Interviewer: A tryptophan sits in a loop at this site, near helices bearing both greasy and charged side chains. What protein is this?

Designer: The target is an HNH endonuclease from Bacillota, possibly just one domain. All structures and binding outcomes here are computed, not measured.

Interviewer: Here is the target sequence: MLKKVSIKTKKEDIVDYWFTNIDESDFSVDASEALERCWRCGYKRKLQRCHIIPDSLGGKDEPSNYVLLCERCHIDNPNVNDTEIMWDWLKAYKVSIYDTFWSIQGIQEYKRIYGKSINEEFIERNVKEEDIGVFKNMLKSELDKTSWHYGHPYLNVATIAALYRMTLKKWDELMRSKVNL

The starting minibinder, 70 residues long, is: SRLVAVRMAYALSLEIKRAAARRNGFADIAAFDEFLSRRERRFDDRLDDPGELDPYERRVHRELLRALDQ

Predicted starting complex, target first:
């Protein structure tokens, strides 16, 4: 190939650079999964090379100026001329367990909206271990009543919080009907 | 109590994952569903005694507890 490849950074080079220079324990992914999983949410997704310092602010096309994020997380990344802030953001959003990020965000969104955690809601209702099957079935039914944004292969955080709320409301309706019988 | 709430949140999150997989037409939907069911049963079997959880499962247990308390 006659053309120099000096201006286009490969995903493999980004992973190799960073996973010899950072402490993996601070982040959602480890080196073995970093080509396949978003560095913020940890989900297996198509990854984008995301500038740490944007081109418009003088960012260079080199491995040290990229992280790998899915489209969903890339929309939210910091776009500033300060390299530390990307890492502050990724550390703050670390999850230890793959495939839990968006469920956790939904739980946190519930608390933001309703002022109580889901845990508090369950405790107040004296929910017991044998009730888990009932709750699973109610949530499955409420999922059928959701609408998903066109072109988005995921349930957004506000809808996840709403599902928890709708399920709690169904539980309360069930408990009221038992008392009235 | 708190352990029941953790179990509930985990079980419900898996149902959301199943629904997403179904909606997106994953080719291996049955295998994915079996994988999630195995992890749910393993998590439930060890929830009362985290000391028997392997390192990965212990991290799940701690992370879900932390998220529920925030």
């Amino acid at each position: 190939m006659l053309k120099k490849v000096s201006i286009k950074t490969k995903k493999e080079d980004i992973v190799d650079y960073w996973f010899t220079n950072i402490d993996e324990s601070d982040f959602s992914v480890d080196a073995s999964e970093a080509l396949e999983r978003c560095w913020r949410c940890g989900y297996k997704r198509k990854l984008q090379r995301c500038h740490i310092i944007p081109d418009s602010l003088g960012g260079k096309d080199e491995p040290s100026n990229y992280v790998l994020l899915c489209e969903r997380c890339h929309i939210d990344n910091p776009n500033v001329n300060d390299t530390e802030i990307m890492w502050d953001w990724l550390k703050a959003y670390k999850v230890s367990i793959y495939d839990t990020f968006w469920s956790i965000q939904g739980i946190q969104e519930y608390k933001r909206i309703y002022g109580k955690s889901i845990n508090e809601e369950f405790i107040e209702r004296n929910v017991k271990e044998e009730d888990i099957g009932v709750f699973k079935n109610m949530l499955k039914s409420e999922l059928d009543k959701t609408s998903w944004h066109y072109g988005h292969p995921y349930l957004n955080v506000a809808t996840i919080a709403a599902l928890y709320r709708m399920t709690l409301k169904k539980w309360d309706e069930l408990m009221r009907s038992k008392v009235n019988l | 109590s708190r352990l029941v709430a953790v179990r509930m949140a985990y079980a419900l999150s898996l149902e959301i994952k199943r629904a997403a997989a179904r909606r997106n037409g994953f080719a291996d939907i049955a295998a994915f569903d079996e994988f999630l069911s195995r992890r749910e049963r393993r998590f439930d079997d060890r929830l009362d005694d985290p000391g028997e959880l392997d390192p990965y499962e212990r991290r799940v247990h701690r992370e879900l507890l932390r998220a529920l308390d925030q």

How does the substitution L68G, in the binder's third helix, fare?

Designer: It ranks worse than the start. Neither has a reliable pose, so contacts cannot explain it, though glycine removes a greasy side chain and generally weakens helices.

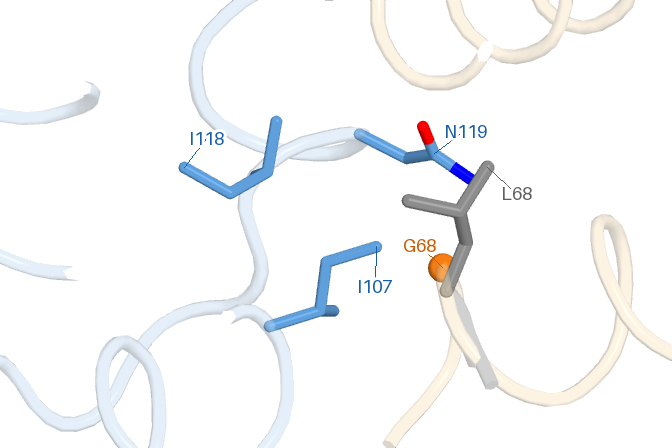
L68G near target I107, I118 and N119, with the old side chain gray, the new one orange and target residues blue. Only one of the repeated predictions is pictured each time, with dashes for its possible hydrogen bonds; a bond that most other predictions lack is treated as absent in the text.

Interviewer: What about V4I with N24Q, both in the first helix?

Designer: Predicted binding is improved, and this mutant becomes the running best. A defined pose emerges, with I4 against target V127, K128, E129 and I132, and Q24 against target P153. Each side chain gains a carbon and may reach the surface more easily, but I cannot divide the credit.

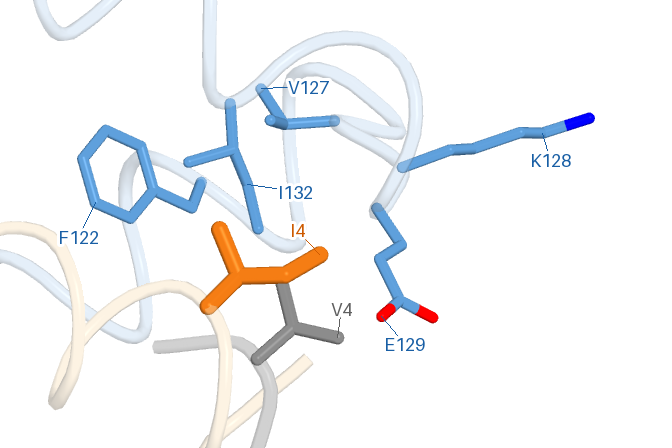
V4I among target F122, V127, K128, E129 and I132.

Interviewer: With those carried forward, what does A67M do in the third helix?

Designer: It ranks worse. Alanine rests on target I104; methionine also reaches target Q108, and the backbone of binder R2 gains a hydrogen bond to target N119. The extra contacts bring no benefit, perhaps because this spot suits something small.

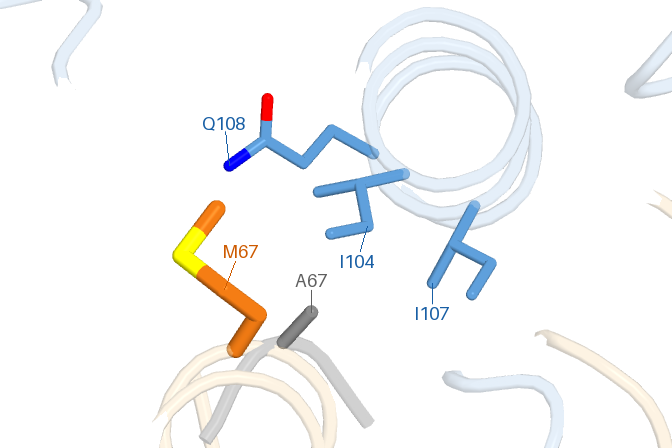
A67M beside target I104, I107 and Q108.

Interviewer: And A67V, together with R39H in the second helix?

Designer: Predicted binding is reduced. V67 loses target I104, H39 gives up arginine's faint touch on target D99, and binder E63 no longer lies against target S96. Branched valine may sit poorly in this helix, although either substitution could be responsible.

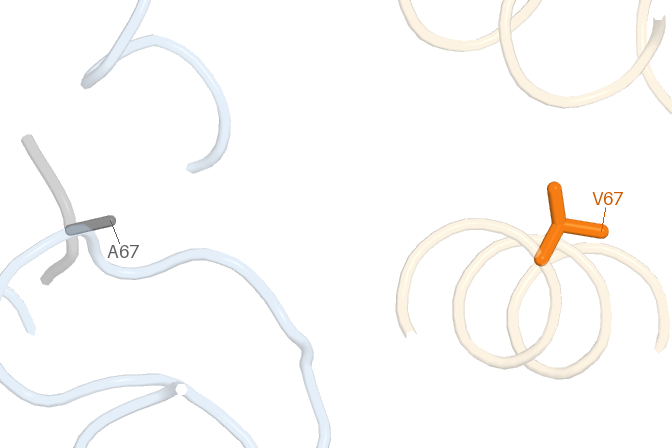
A67V, with the old binder laid onto the new pose and no target residue close enough to draw.

Interviewer: How about A20R in the first helix and E40M in the second?

Designer: The pair ranks worse. A20 lies against the target's tryptophan, W148. Arginine keeps that contact and hydrogen-bonds to the backbone of target P153, but brings its positive charge near target R45. M40 still touches target K136, without glutamate's salt bridge. Both electrostatic changes plausibly hurt.

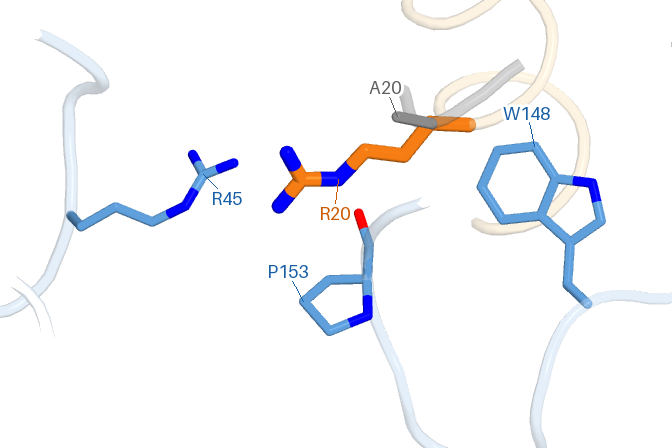
A20R near target R45, W148 and P153.

Interviewer: What happens with R7V, in the first helix?

Designer: This mutant ranks worse, and its pose becomes uncertain. R7 forms a salt bridge with target E129 and leans on target I132. Valine has neither the charge nor the reach, which suggests the position needs a long, positive side chain.

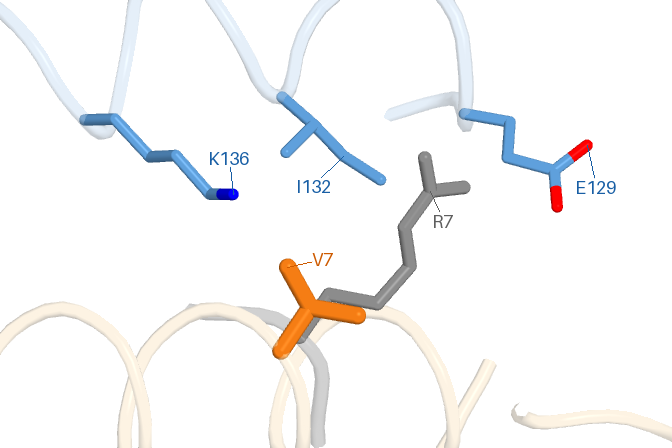
R7V near target E129, I132 and K136.

Interviewer: And A5I with A19V, along the same helix?

Designer: They reduce predicted binding. I5 adds target I118 to alanine's partners, N119 and F122, while position 19 trades target W148 for L143. Binder E15 and R23 also reach that leucine, but binder R18 nears the like-charged target K140. Binder I4, R7 and A67 lose target V127, I132 and I104, respectively. The added bulk seems to shift the whole binder.

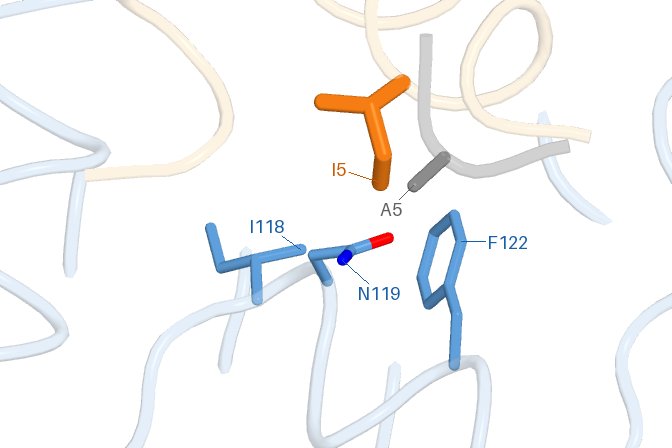
A5I beside target I118, N119 and F122.

Interviewer: What if position 4 reverts, I4V, alongside A5S?

Designer: That ranks worse. S5 keeps alanine's contacts and hydrogen-bonds to target N119, but the shorter V4 loses target E129. Binder M8 also leaves target K136, while binder E15 meets target L139. The new polar contact may not repay the looser fit.

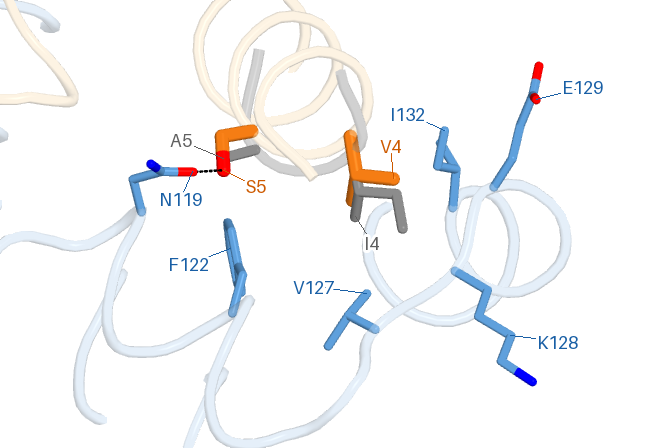
I4V and A5S near target N119, F122, V127, E129 and I132.

Interviewer: What does E63M do in the third helix?

Designer: Predicted binding is essentially unchanged, so it is not kept. Glutamate hydrogen-bonds to target S96; methionine only touches that serine but reaches target I104. A polar bond and a greasy contact appear to trade evenly.

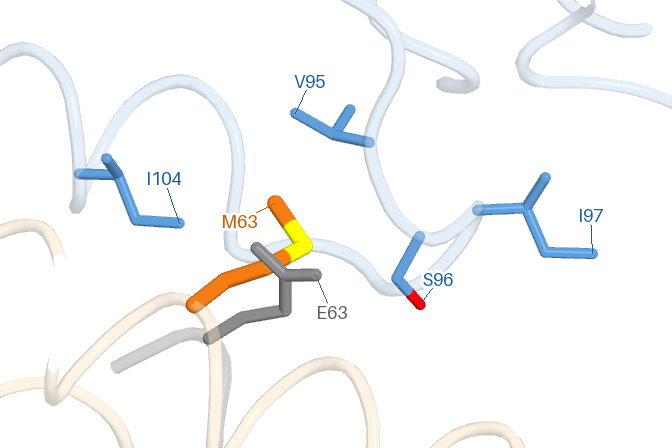
E63M near target V95, S96, I97 and I104.

Interviewer: How do A9V in the first helix, D48K in a loop and Y56F in the third helix fare?

Designer: They rank about level with the running best, which stays. V9 firms up a faint contact with target I107, K48 makes a new salt bridge with target E129, and binder Q70 hydrogen-bonds to target Q108. However, F56 lacks the hydroxyl that bonds to the backbone of target Y98, and only grazes target I97. Gains and losses may cancel.

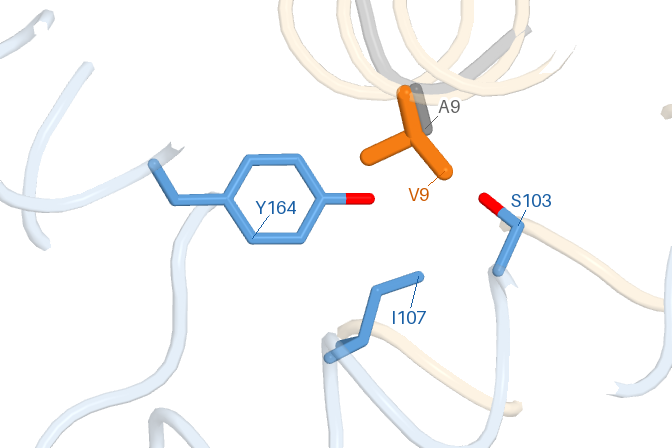
A9V near target S103, I107 and Y164.

Interviewer: And R7K and S13T in the first helix, combined with E63M?

Designer: This mutant ranks far better and is the new running best. K7 preserves arginine's salt bridge to target E129 and its contact with I132. T13 settles against target S103, which serine only brushes. M63 exchanges target S96 for I97, T100 and I104, a largely greasy patch suited to methionine. Binder L68 also meets target I118, and Q70 bonds to target Q108. Since E63M alone is neutral, the gain probably needs one or both companions.

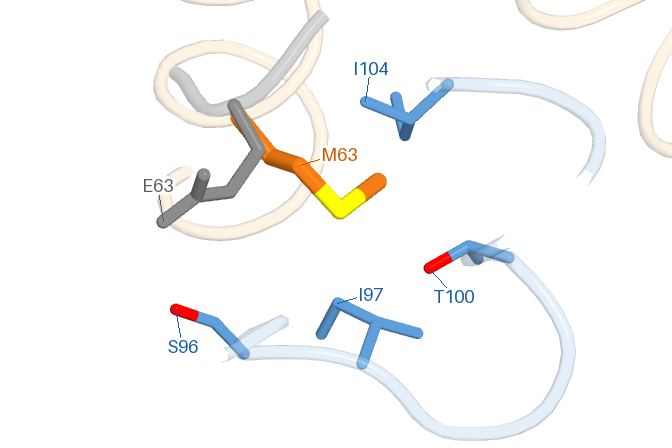
E63M among target S96, I97, T100 and I104.

Interviewer: From there, what about E15Q in the first helix, R59H in the third and Q70E at the tip?

Designer: Predicted binding is sharply reduced. Q15 still touches target K140 but loses the salt bridge, and E70 loses the hydrogen bond to target Q108. H59 keeps target I97 and adds a bond to S96, while binder M63 slips off target I97 and T100. That lost packing may matter, but no substitution is isolated.

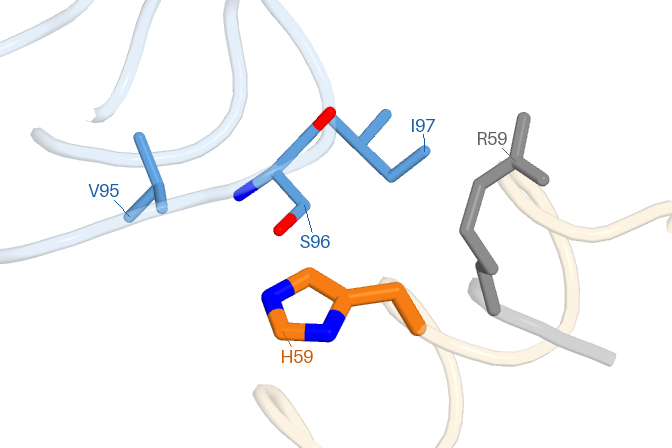
R59H near target V95, S96 and I97.

Interviewer: What does E15G do by itself?

Designer: It improves predicted binding and joins the running best. Glutamate's contact and salt bridge with target K140 disappear, leaving glycine just skimming target L143. The contacts don't explain the gain. Removing bulk might ease the fit, and that bridge appears dispensable.

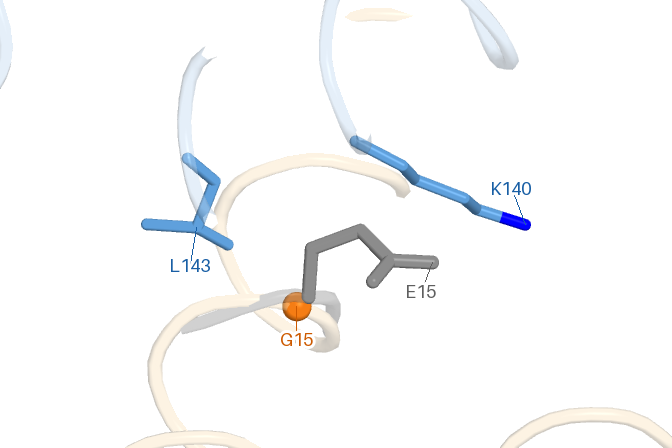
E15G near target K140 and L143.

Interviewer: And R2F, at the start of the first helix?

Designer: It ranks far worse. Like arginine, phenylalanine touches target N119, and its backbone adds a hydrogen bond there. Binder R22 gains a salt bridge with target D144, but binder L12 loses target L163. An aromatic ring at this polar spot may displace the helix from its greasy seat.

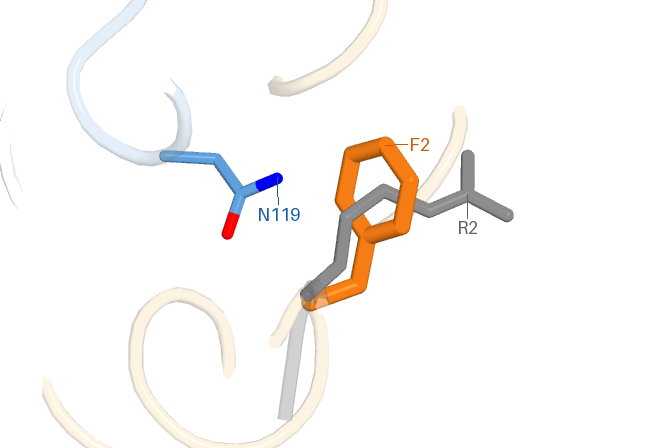
R2F beside target N119.

Interviewer: How about E40D in the second helix, with A67S and L68Y in the third?

Designer: Predicted binding falls steeply, and no dependable pose remains. In the running best, E40 pairs with target K136, A67 rests on target I104 and I107, and L68 on target I107 and I118. Aspartate may be too short, serine too polar or tyrosine too large; these cannot be separated.

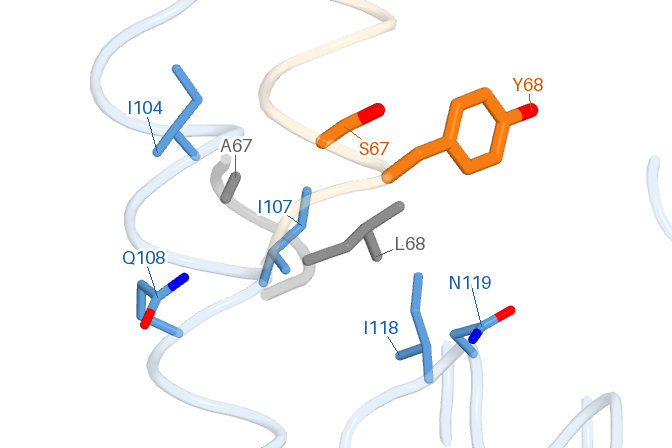
L68Y and A67S near target I104, I107 and I118, with the mutant laid onto the earlier design's pose.

Interviewer: What comes of K7Y with E40Q?

Designer: The mutant ranks far worse, with its placement uncertain. Both substitutions remove a charge that forms a salt bridge, K7 with target E129 and E40 with target K136. As with R7V, an uncharged position 7 accompanies loss of the pose, though here position 40 could contribute.

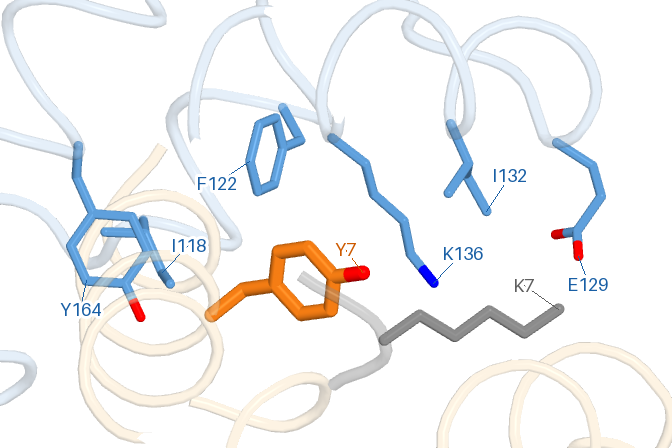
K7Y near target E129, I132 and K136, with the mutant laid onto the earlier design's pose.

Interviewer: And A19L with E40P?

Designer: Predicted binding is greatly reduced, and the pose is unresolved. Leucine may crowd target W148, where alanine fits. Proline removes the charge facing target K136 and probably disrupts the second helix. Either could suffice.

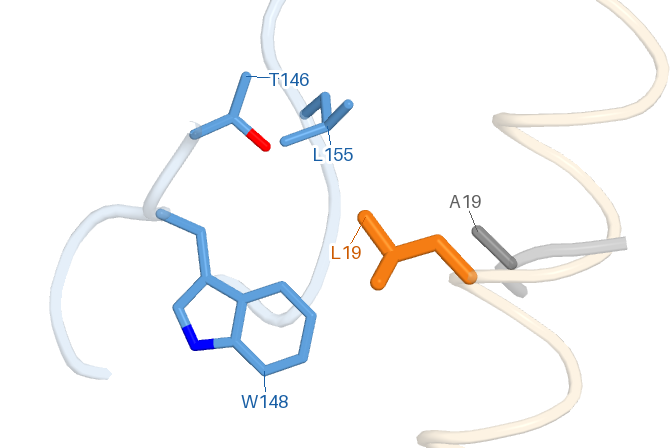
A19L near target T146, W148 and L155.

Interviewer: What about R23N in the first helix, paired with A67V?

Designer: They rank far worse. N23 still touches target W148, and V67 retains target I104 and I107. Elsewhere, though, binder A20 loses that tryptophan and binder L12 loses target L163. A shorter side chain at 23 or a bulkier one at 67 may tilt the binder.

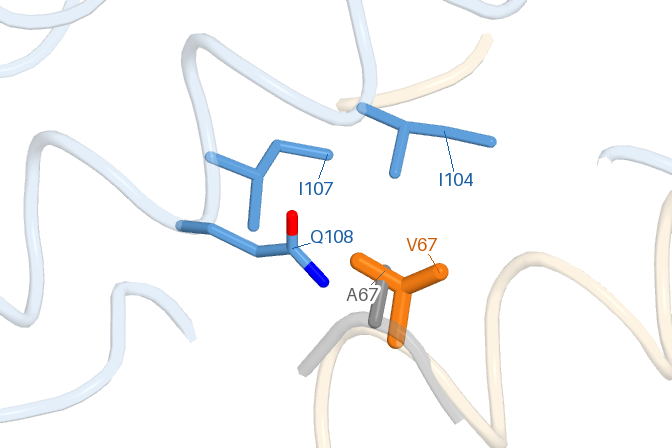
A67V beside target I104, I107 and Q108.

Interviewer: Which design comes out best overall?

Designer: The one carrying V4I, R7K, S13T, E15G, N24Q and E63M. It ranks far better than the start and has a confidently predicted interface.

Its sequence is: SRLIAVKMAYALTLGIKRAAARRQGFADIAAFDEFLSRRERRFDDRLDDPGELDPYERRVHRMLLRALDQ

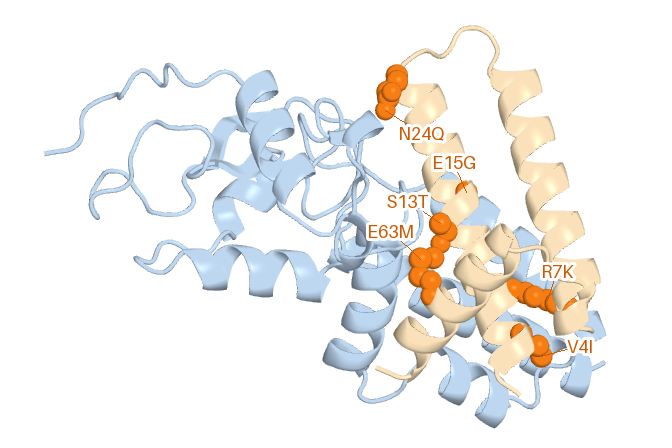
The final complex, with the target pale blue, the binder pale orange and side chains that differ from the start as orange spheres.

Interviewer: So what does this target want from a binder?

Designer: The predictions favor a greasy face on the first helix: I4 and M8 around target F122, L12 against target L139, L163 and Y164, and I16 against target L155 and I160. On the third helix, M63 and L68 cover the target's isoleucines, at 97 and 104, and at 107 and 118, respectively.

Complementary charges accompany that packing, with K7 facing target E129, K17 facing target D99, and E40 and D44 facing target K136. T13 hydrogen-bonds to target S103.

Small residues are favored too: glycine at 15 and alanine at 5, 19, 20 and 67, with A19, A20 and the long R23 meeting target W148. Avoid enlarging those alanines, removing the charge at 7, shortening or neutralizing E40, or putting an aromatic ring at 2. Much of that evidence comes from combined substitutions, but added contacts repeatedly fail to improve predicted binding when existing packing is lost.